Substitutions in a minibinder against an ArsR family regulator

The target is a bacterial DNA-binding transcriptional regulator of the ArsR family, or possibly one domain of it: MPADVFAALGSPVRRRLLDLLRDGPRPVRDLAVHFDMRQPSLSEHLKVLREAGLVDETRHGRERHYRLRGDGLAEVAEWLSPYEHFWRNRLAALRDLLDEEDDDG

The starting minibinder has 74 residues: QIDLKEILKSSSGTRREKARIAFKPVLKEVKKELAKEIQELIKSGLPSDSKKEIKEIFIARMEKEAEEFLEELL

A model of the two together, with the target as the first chain:
Amino acid sequence: MPADVFAALGSPVRRRLLDLLRDGPRPVRDLAVHFDMRQPSLSEHLKVLREAGLVDETRHGRERHYRLRGDGLAEVAEWLSPYEHFWRNRLAALRDLLDEEDDDG
Amino acid sequence: QIDLKEILKSSSGTRREKARIAFKPVLKEVKKELAKEIQELIKSGLPSDSKKEIKEIFIARMEKEAEEFLEELL
């Protein structure tokens, strides 16, 4: 059964792991320096992320590297999309209206 | 539905102060709509805790974007 992406994102640890991976693949030991926990505990978080489809694991020699899956957050983005479109449209409208006041004034 | 033009006309102050006033009801509406979705999950007995937390992160991002927008105004 596929793991729930929303449940995977419910952990501050797992969200921080995803942030650290934004710039490219990293080995577990590089990720671990950012957390006050033992590597087996961090590996359990990475397992949850991998099972939810948010990261991929690859081997580089004797080390496992993790990287973001490009499509891993699609369900979350789709869930948020109406609110993001609404917000973005209101920002654009506000800037246009403020610019109109300056031109008329 | 939120009428930004009317809000700006009825408010006074600097461009920054007017924009800050206009953001309040926009953020309030988004919070209400997300809360409705969460309440439907609770009412249906479906898991909702993770979506609540993601909702708060999304709201915080919109608040940050609003502050950045305000800092760009003269």

The site is mostly a helical stretch of the target, aromatic at Trp79, Tyr83, Phe86 and Trp87, then aliphatic at Leu91, Leu94, Leu97 and Leu98, with charged residues alongside. The binder's second and third helices follow this stretch, its first helix joins them over the leucines, and the start of its third meets a target patch around Phe6. All structures and binding effects here are predictions and may be mistaken. Each mutant is made from the best design so far, the parent.

The first mutant takes binder Lys51 and Glu53 to Ala. The lysine lies against target Phe6 and Trp79, while the glutamate touches Gly10 and pairs with target Arg15. Against the parent, predicted binding is far worse. Ala51 has no lasting contact and Ala53 keeps only Gly10, so the lost packing may be responsible, along with hydrogen bonds lost from binder Glu37.

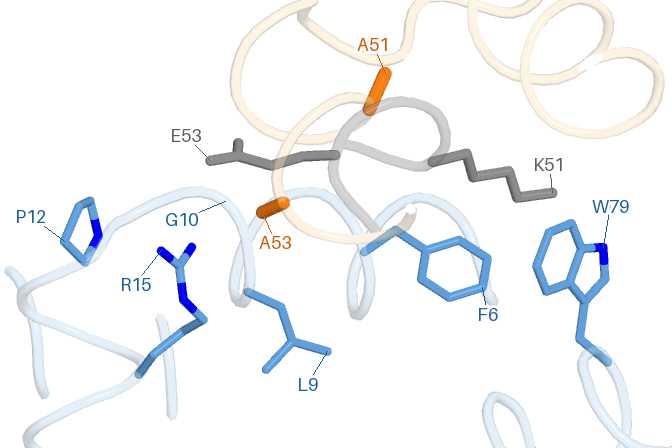
Lys51 to Ala and Glu53 to Ala near target Phe6, Gly10, Arg15 and Trp79, with old side chains gray, new ones orange and target residues blue. In every panel, a dashed line is a polar contact in that particular model; only those that persist from model to model count as bonds in the text.

Ile54 to His and Ile57 to Val alter the binder's third helix, where Ile54 meets target Phe6, Leu9 and Trp79, and Ile57 meets target Arg15. For this binder, the pair is predicted to hinder binding severely. No reliable complex emerges; a polar imidazole may be unwelcome in that greasy patch.

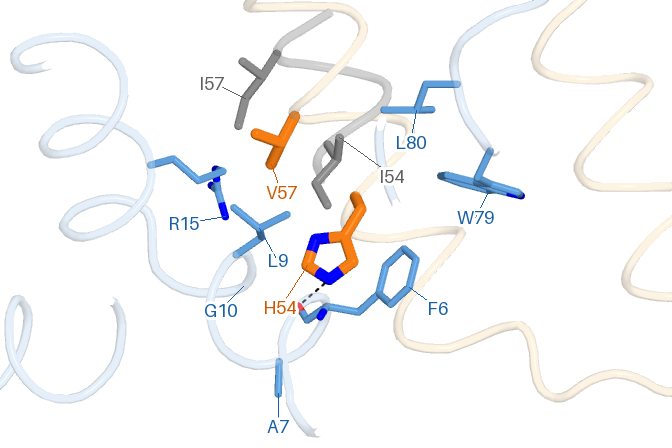
Ile54 to His and Ile57 to Val, with target Phe6, Leu9, Arg15 and Trp79.

In the binder's second helix, Leu27 to Asp and Leu34 to Ile change residues resting on target Trp87 and on Trp79 and Tyr83, respectively. The computed consequence is that binding worsens greatly. The binder cannot be placed with confidence, and I suspect the cost of burying a carboxylate against tryptophan.

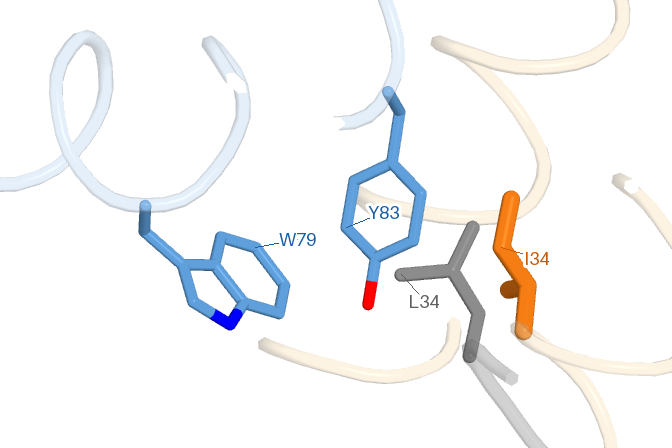
Leu34 to Ile beside target Trp79 and Tyr83.

Next come binder Ala19 to Val and Lys51 to Gln. The alanine grazes target Leu94 and Leu98, and the lysine covers Phe6 and Trp79. In predicted binding, the parent has a large advantage. With the mutant's docking uncertain, crowding at 19 and poorer packing at 51 are only guesses.

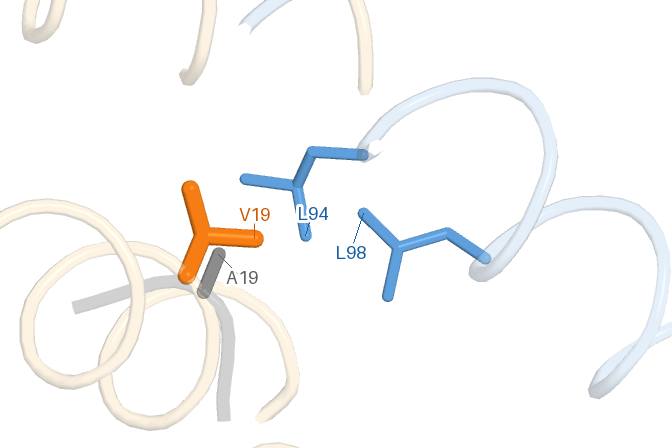
Ala19 to Val beside target Leu94 and Leu98.

Binder Leu4 to Trp enlarges a residue touching target Arg90 and Leu94, while Phe23 to Leu shrinks one touching Trp87, Leu91 and Leu94. The pair is roughly neutral for modelled binding, and the parent stays. Trp4 also reaches target Ala93 and Leu97, Leu23 keeps the same partners, and binder Phe69 leaves Leu98. Gains and losses may cancel.

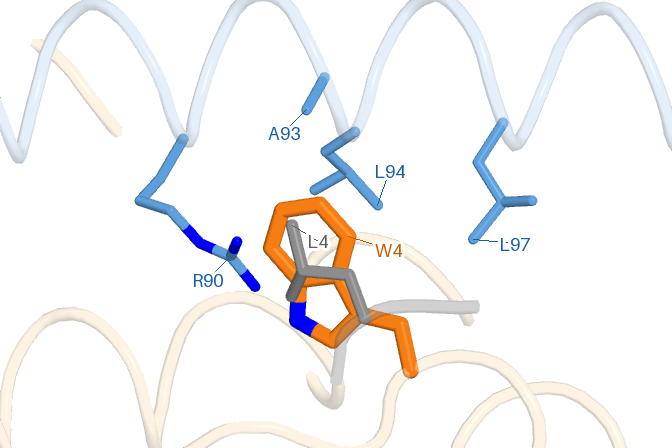
Leu4 to Trp with target Arg90, Ala93, Leu94 and Leu97.

Binder Leu8 to Tyr comes with Phe58 to Val. Leu8 sits among target Leu94, Leu97 and Leu98, and Phe58 against Leu80, Tyr83 and Glu84. Predicted binding falls sharply, leaving no trustworthy arrangement to inspect. Tyrosine could crowd the leucines, and valine could leave a hollow where the ring was.

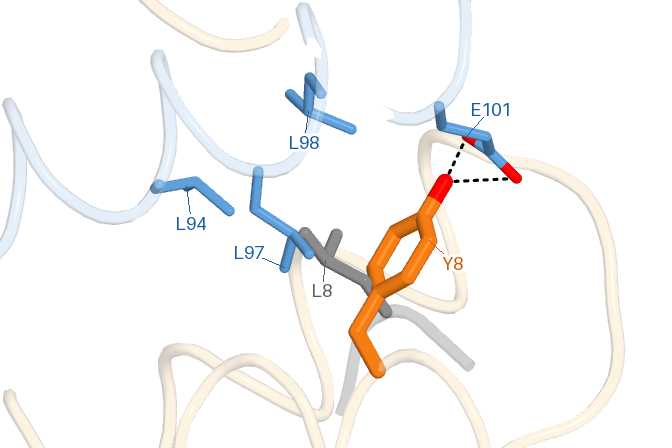
Leu8 to Tyr with target Leu94, Leu97, Leu98 and Glu101.

Binder Leu4 to Trp returns, now with Glu53 to Thr. The original residues contact target Arg90 and Leu94, and target Gly10 and Arg15, respectively. The binding prediction favors the parent by a wide margin, and the complex is poorly defined. Since Trp4 is tolerated alongside Leu23, suspicion falls on Thr53, whose branching may disfavor the helix.

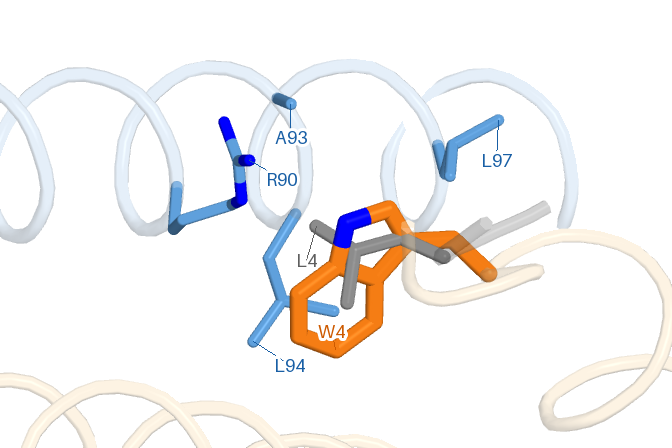
Leu4 to Trp near target Arg90, Ala93, Leu94 and Leu97.

Binder Ala22 to Pro and Val30 to Leu replace a contact with target Leu94 and one with Tyr83 and Phe86. Together they are expected to hinder binding badly. There is no dependable model of the complex, but proline lacks an amide hydrogen and plausibly disrupts the second helix.

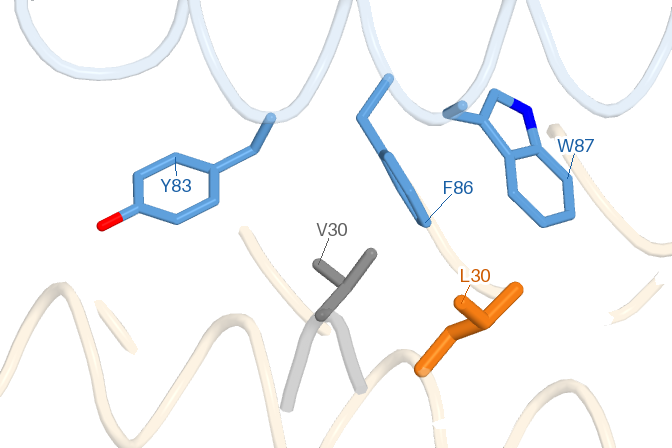
Val30 to Leu, with the mutant laid onto the parent's pose, near target Tyr83, Phe86 and Trp87.

Ser50 to Gly changes a binder loop residue that touches target Phe6 and hydrogen-bonds to its backbone, and Ile54 to Val trims the residue on Phe6, Leu9 and Trp79. Predicted binding improves, and this mutant becomes the parent. Gly50 only brushes the target, while Val54 keeps its hydrophobic partners. Binder Asp49 gains a backbone-to-backbone hydrogen bond with target Ala7 and binder Ile38 reaches Trp79, although Glu53 loses its salt bridge. The smaller residues may together let this end settle closer.

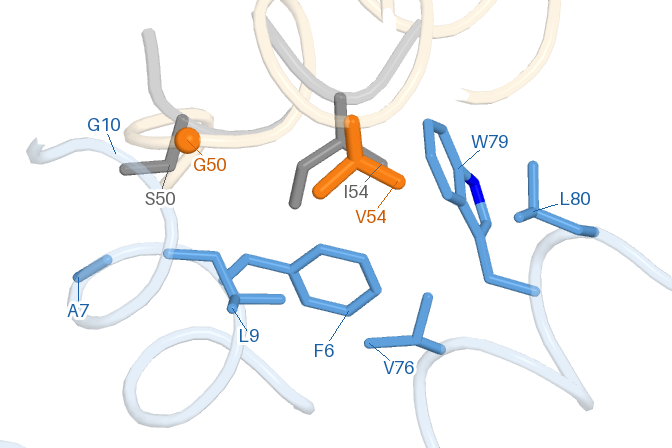
Ser50 to Gly and Ile54 to Val with target Phe6, Ala7, Leu9 and Trp79.

Binder Val26 to Ile and Lys51 to Met act on residues lying against target Trp87 and Arg90, and against Phe6 and Trp79. In computed binding, the advantage goes to the parent. Both replacements keep those partners, but the bond from Asp49 to target Ala7 disappears and Val54 leaves target Leu9. That may outweigh the packing gained elsewhere.

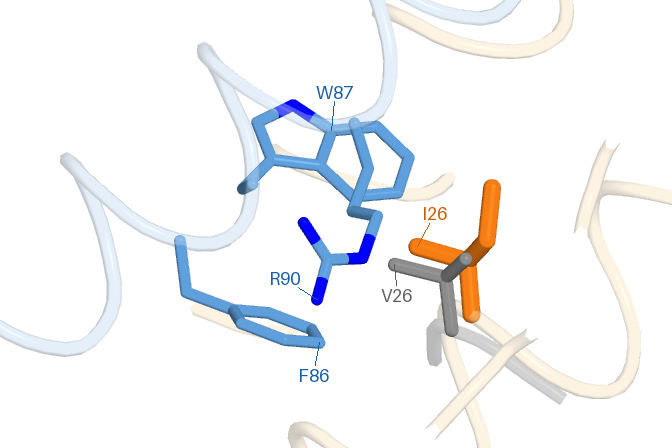
Val26 to Ile with target Phe86, Trp87 and Arg90.

Binder Ala19 to Tyr and Leu34 to Trp put rings where alanine skims target Leu94 and Leu98 and leucine meets Trp79 and Tyr83. This is predicted to hinder binding greatly. No convincing placement results, perhaps because one or both spaces are too tight for an aromatic.

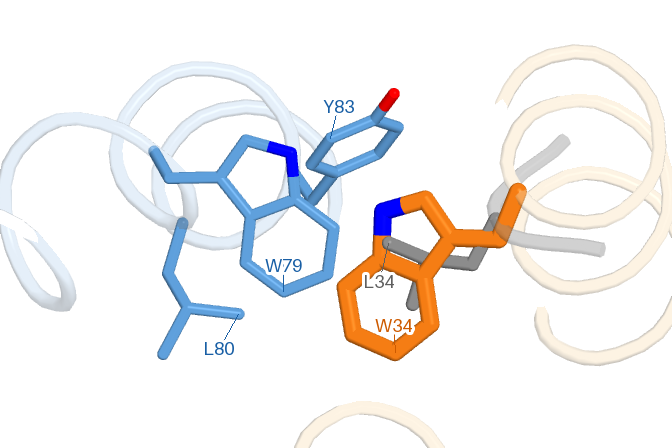
Leu34 to Trp with target Trp79, Leu80 and Tyr83.

Binder Leu8 to Val shortens the contact with target Leu94, Leu97 and Leu98, and Glu65 to Gln neutralizes a residue that hydrogen-bonds to Trp87 and pairs with Arg88. Modelled binding holds about level, and the parent is kept. Val8 touches only Leu98, and Gln65 keeps the hydrogen bond without the salt bridge, suggesting that this charge pair is dispensable.

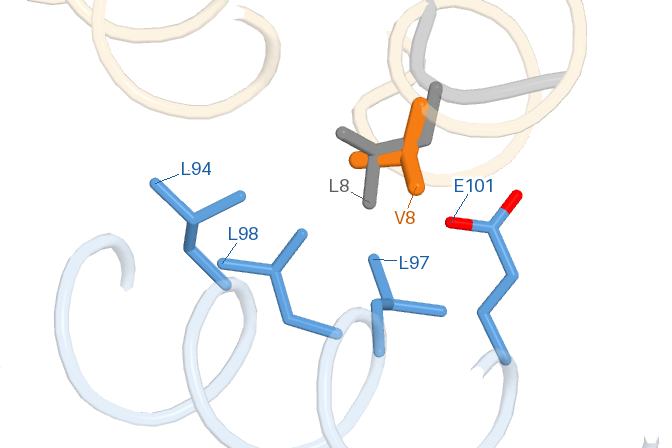
Leu8 to Val with target Leu94, Leu97, Leu98 and Glu101.

Binder Glu37 to Asp accompanies Phe58 to Tyr. Glu37 hydrogen-bonds to target Trp79 and Tyr83 and leans on Trp79, while Phe58 covers Leu80, Tyr83 and Glu84. The parent comes out ahead in predicted binding. Asp37 keeps the hydrogen bonds but loses the packing, and Tyr58 adds hydrogen bonds to Tyr83 and Glu84. These may not repay the lost packing or the cost of burying a hydroxyl.

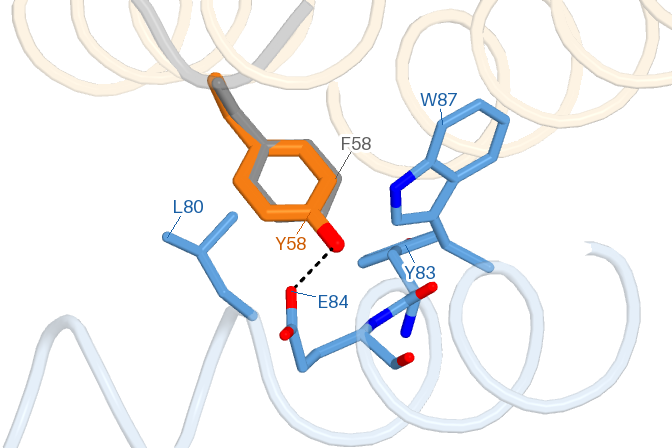
Phe58 to Tyr with target Leu80, Tyr83, Glu84 and Trp87.

Binder Lys5 to Met and Lys18 to Ala replace a lysine lying on target Leu97 and another paired with Glu101. For this binder, they are computed to hinder binding severely. Met5 still touches Leu97, whereas Ala18 has no stable partner. The missing salt bridge, or less positive charge near the target's acidic end, is a likely cause.

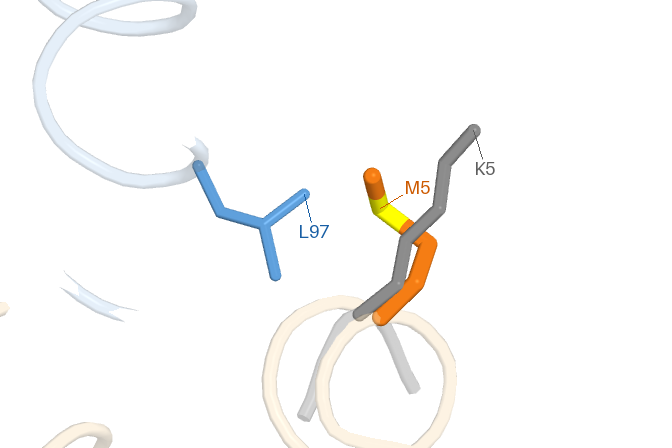
Lys5 to Met beside target Leu97.

Binder Val26 to Ile is now combined with Glu37 to Ser, changing the contact with target Trp87 and Arg90 and the hydrogen-bonding partner of Trp79 and Tyr83. Predicted binding worsens greatly. The binder shifts: Ile26 leaves Trp87, Ser37 loses the hydrogen bond to Trp79, and binder Phe23 comes off Trp87 and Leu94. Either substitution could be unseating the central packing.

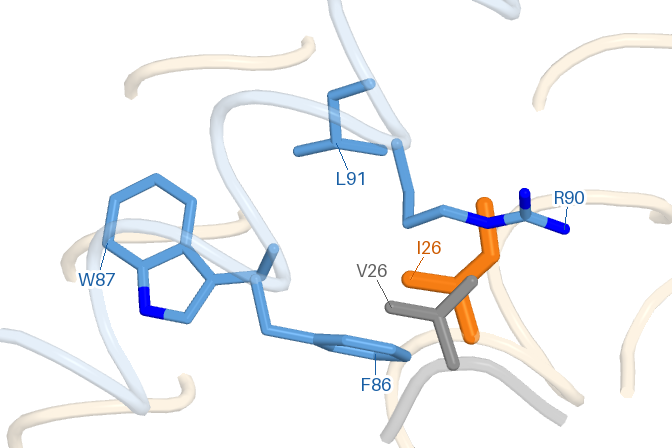
Val26 to Ile with target Phe86, Trp87, Arg90 and Leu91.

Leu4 to Asp and Leu8 to Ile alter the binder's first helix, where the leucines between them cover target Arg90, Leu94, Leu97 and Leu98. The predicted binding advantage lies heavily with the parent. Neither new residue holds a contact. Since valine is tolerated at 8 in another pairing, the charge at 4 seems the likelier problem.

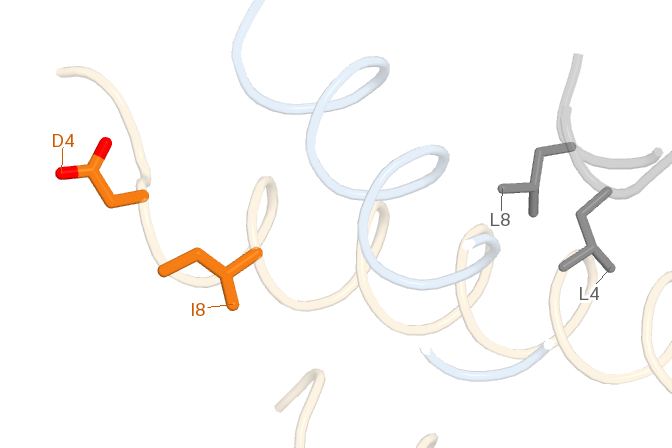
Leu4 to Asp and Leu8 to Ile, with the parent laid onto the new pose and no target residue near enough to draw.

Binder Phe23 to Trp and Phe69 to Tyr enlarge rings that share target Leu91 and Leu94, with Phe23 also on Trp87 and Phe69 on Arg95 and Leu98. The pair is predicted to hinder binding. Both new rings lose Leu94, Tyr69 also loses Leu98, and binder Glu65 no longer hydrogen-bonds to Trp87. The bulkier, more polar rings probably fit the leucine surface less well.

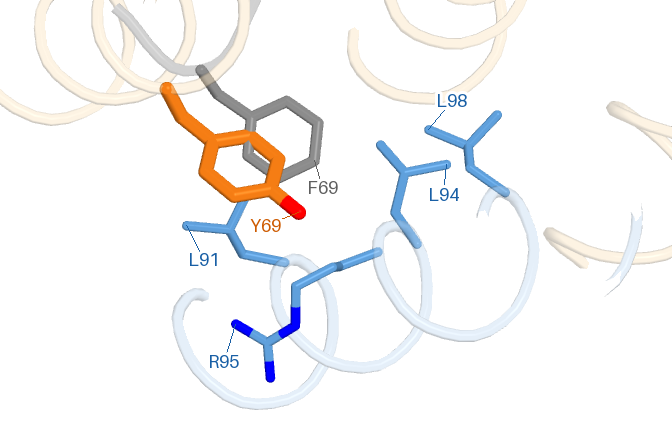
Phe69 to Tyr with target Leu91, Leu94, Arg95 and Leu98.

Binder Lys18 to Arg changes the partner of target Glu101, and Val30 to Ile extends a residue that in this parent touches only Phe86. Computed binding improves, and both substitutions are kept. Arg18 preserves the salt bridge, and Ile30 spans target Tyr83, Phe86 and Trp87, while binder Arg15 retains only its pairing with target Asp102. Fuller packing among the aromatics is a plausible reason, but the arginine may contribute too.

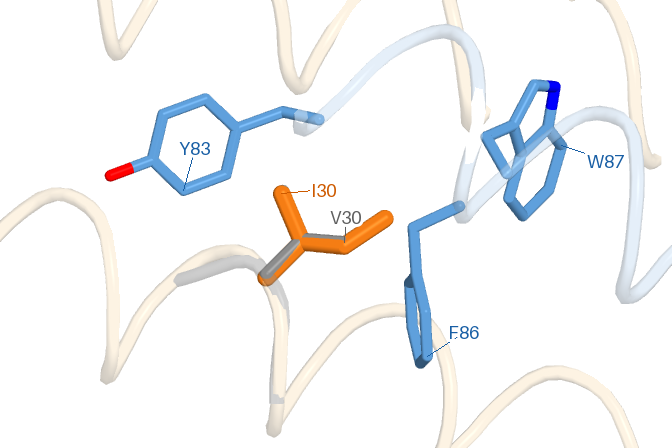
Val30 to Ile with target Tyr83, Phe86 and Trp87.

The best design overall carries Lys18 to Arg, Val30 to Ile, Ser50 to Gly and Ile54 to Val, and is predicted to bind far better than the start, with a confidently modelled interface: QIDLKEILKSSSGTRRERARIAFKPVLKEIKKELAKEIQELIKSGLPSDGKKEVKEIFIARMEKEAEEFLEELL

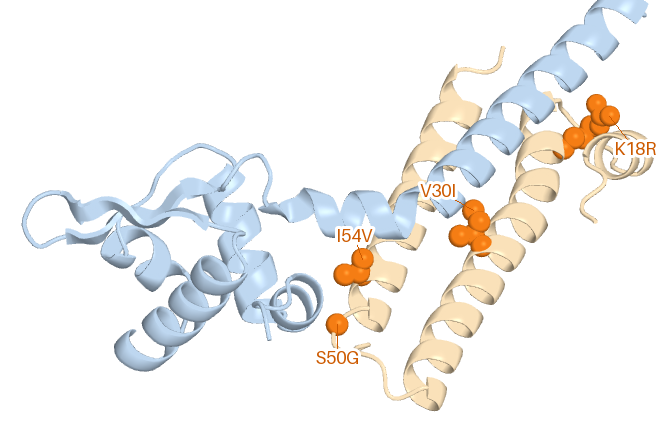
The whole final complex, with the target pale blue, the binder pale orange and side chains that differ from the start as orange spheres.

Because the substitutions come in pairs, preferences at single positions remain inferences. The predictions favor a continuous, closely sized hydrophobic face. Binder Phe23, Val26, Leu27, Ile30, Leu34 and Phe58 cover the target's aromatics, while Leu4, Leu8, Phe23 and Phe69 cover its leucines, with some latitude in size at 4, 8 and 23. Near target Phe6, they favor glycine at binder position 50 together with valine at 54, a backbone hydrogen bond to target Ala7, and keeping binder Lys51 and Glu53. Among polar contacts, they favor a long positive side chain at 18 facing target Glu101, and a glutamate at 37 reaching target Trp79 and Tyr83.

The same predictions argue against charged or polar residues at binder positions 4, 27 and 54, proline within the second helix, extra bulk at 19, and enlarging the rings at 23 and 69 together. Added hydrogen bonds or contacts do not by themselves improve predicted binding; the favored changes are modest ones that preserve the existing hydrophobic fit.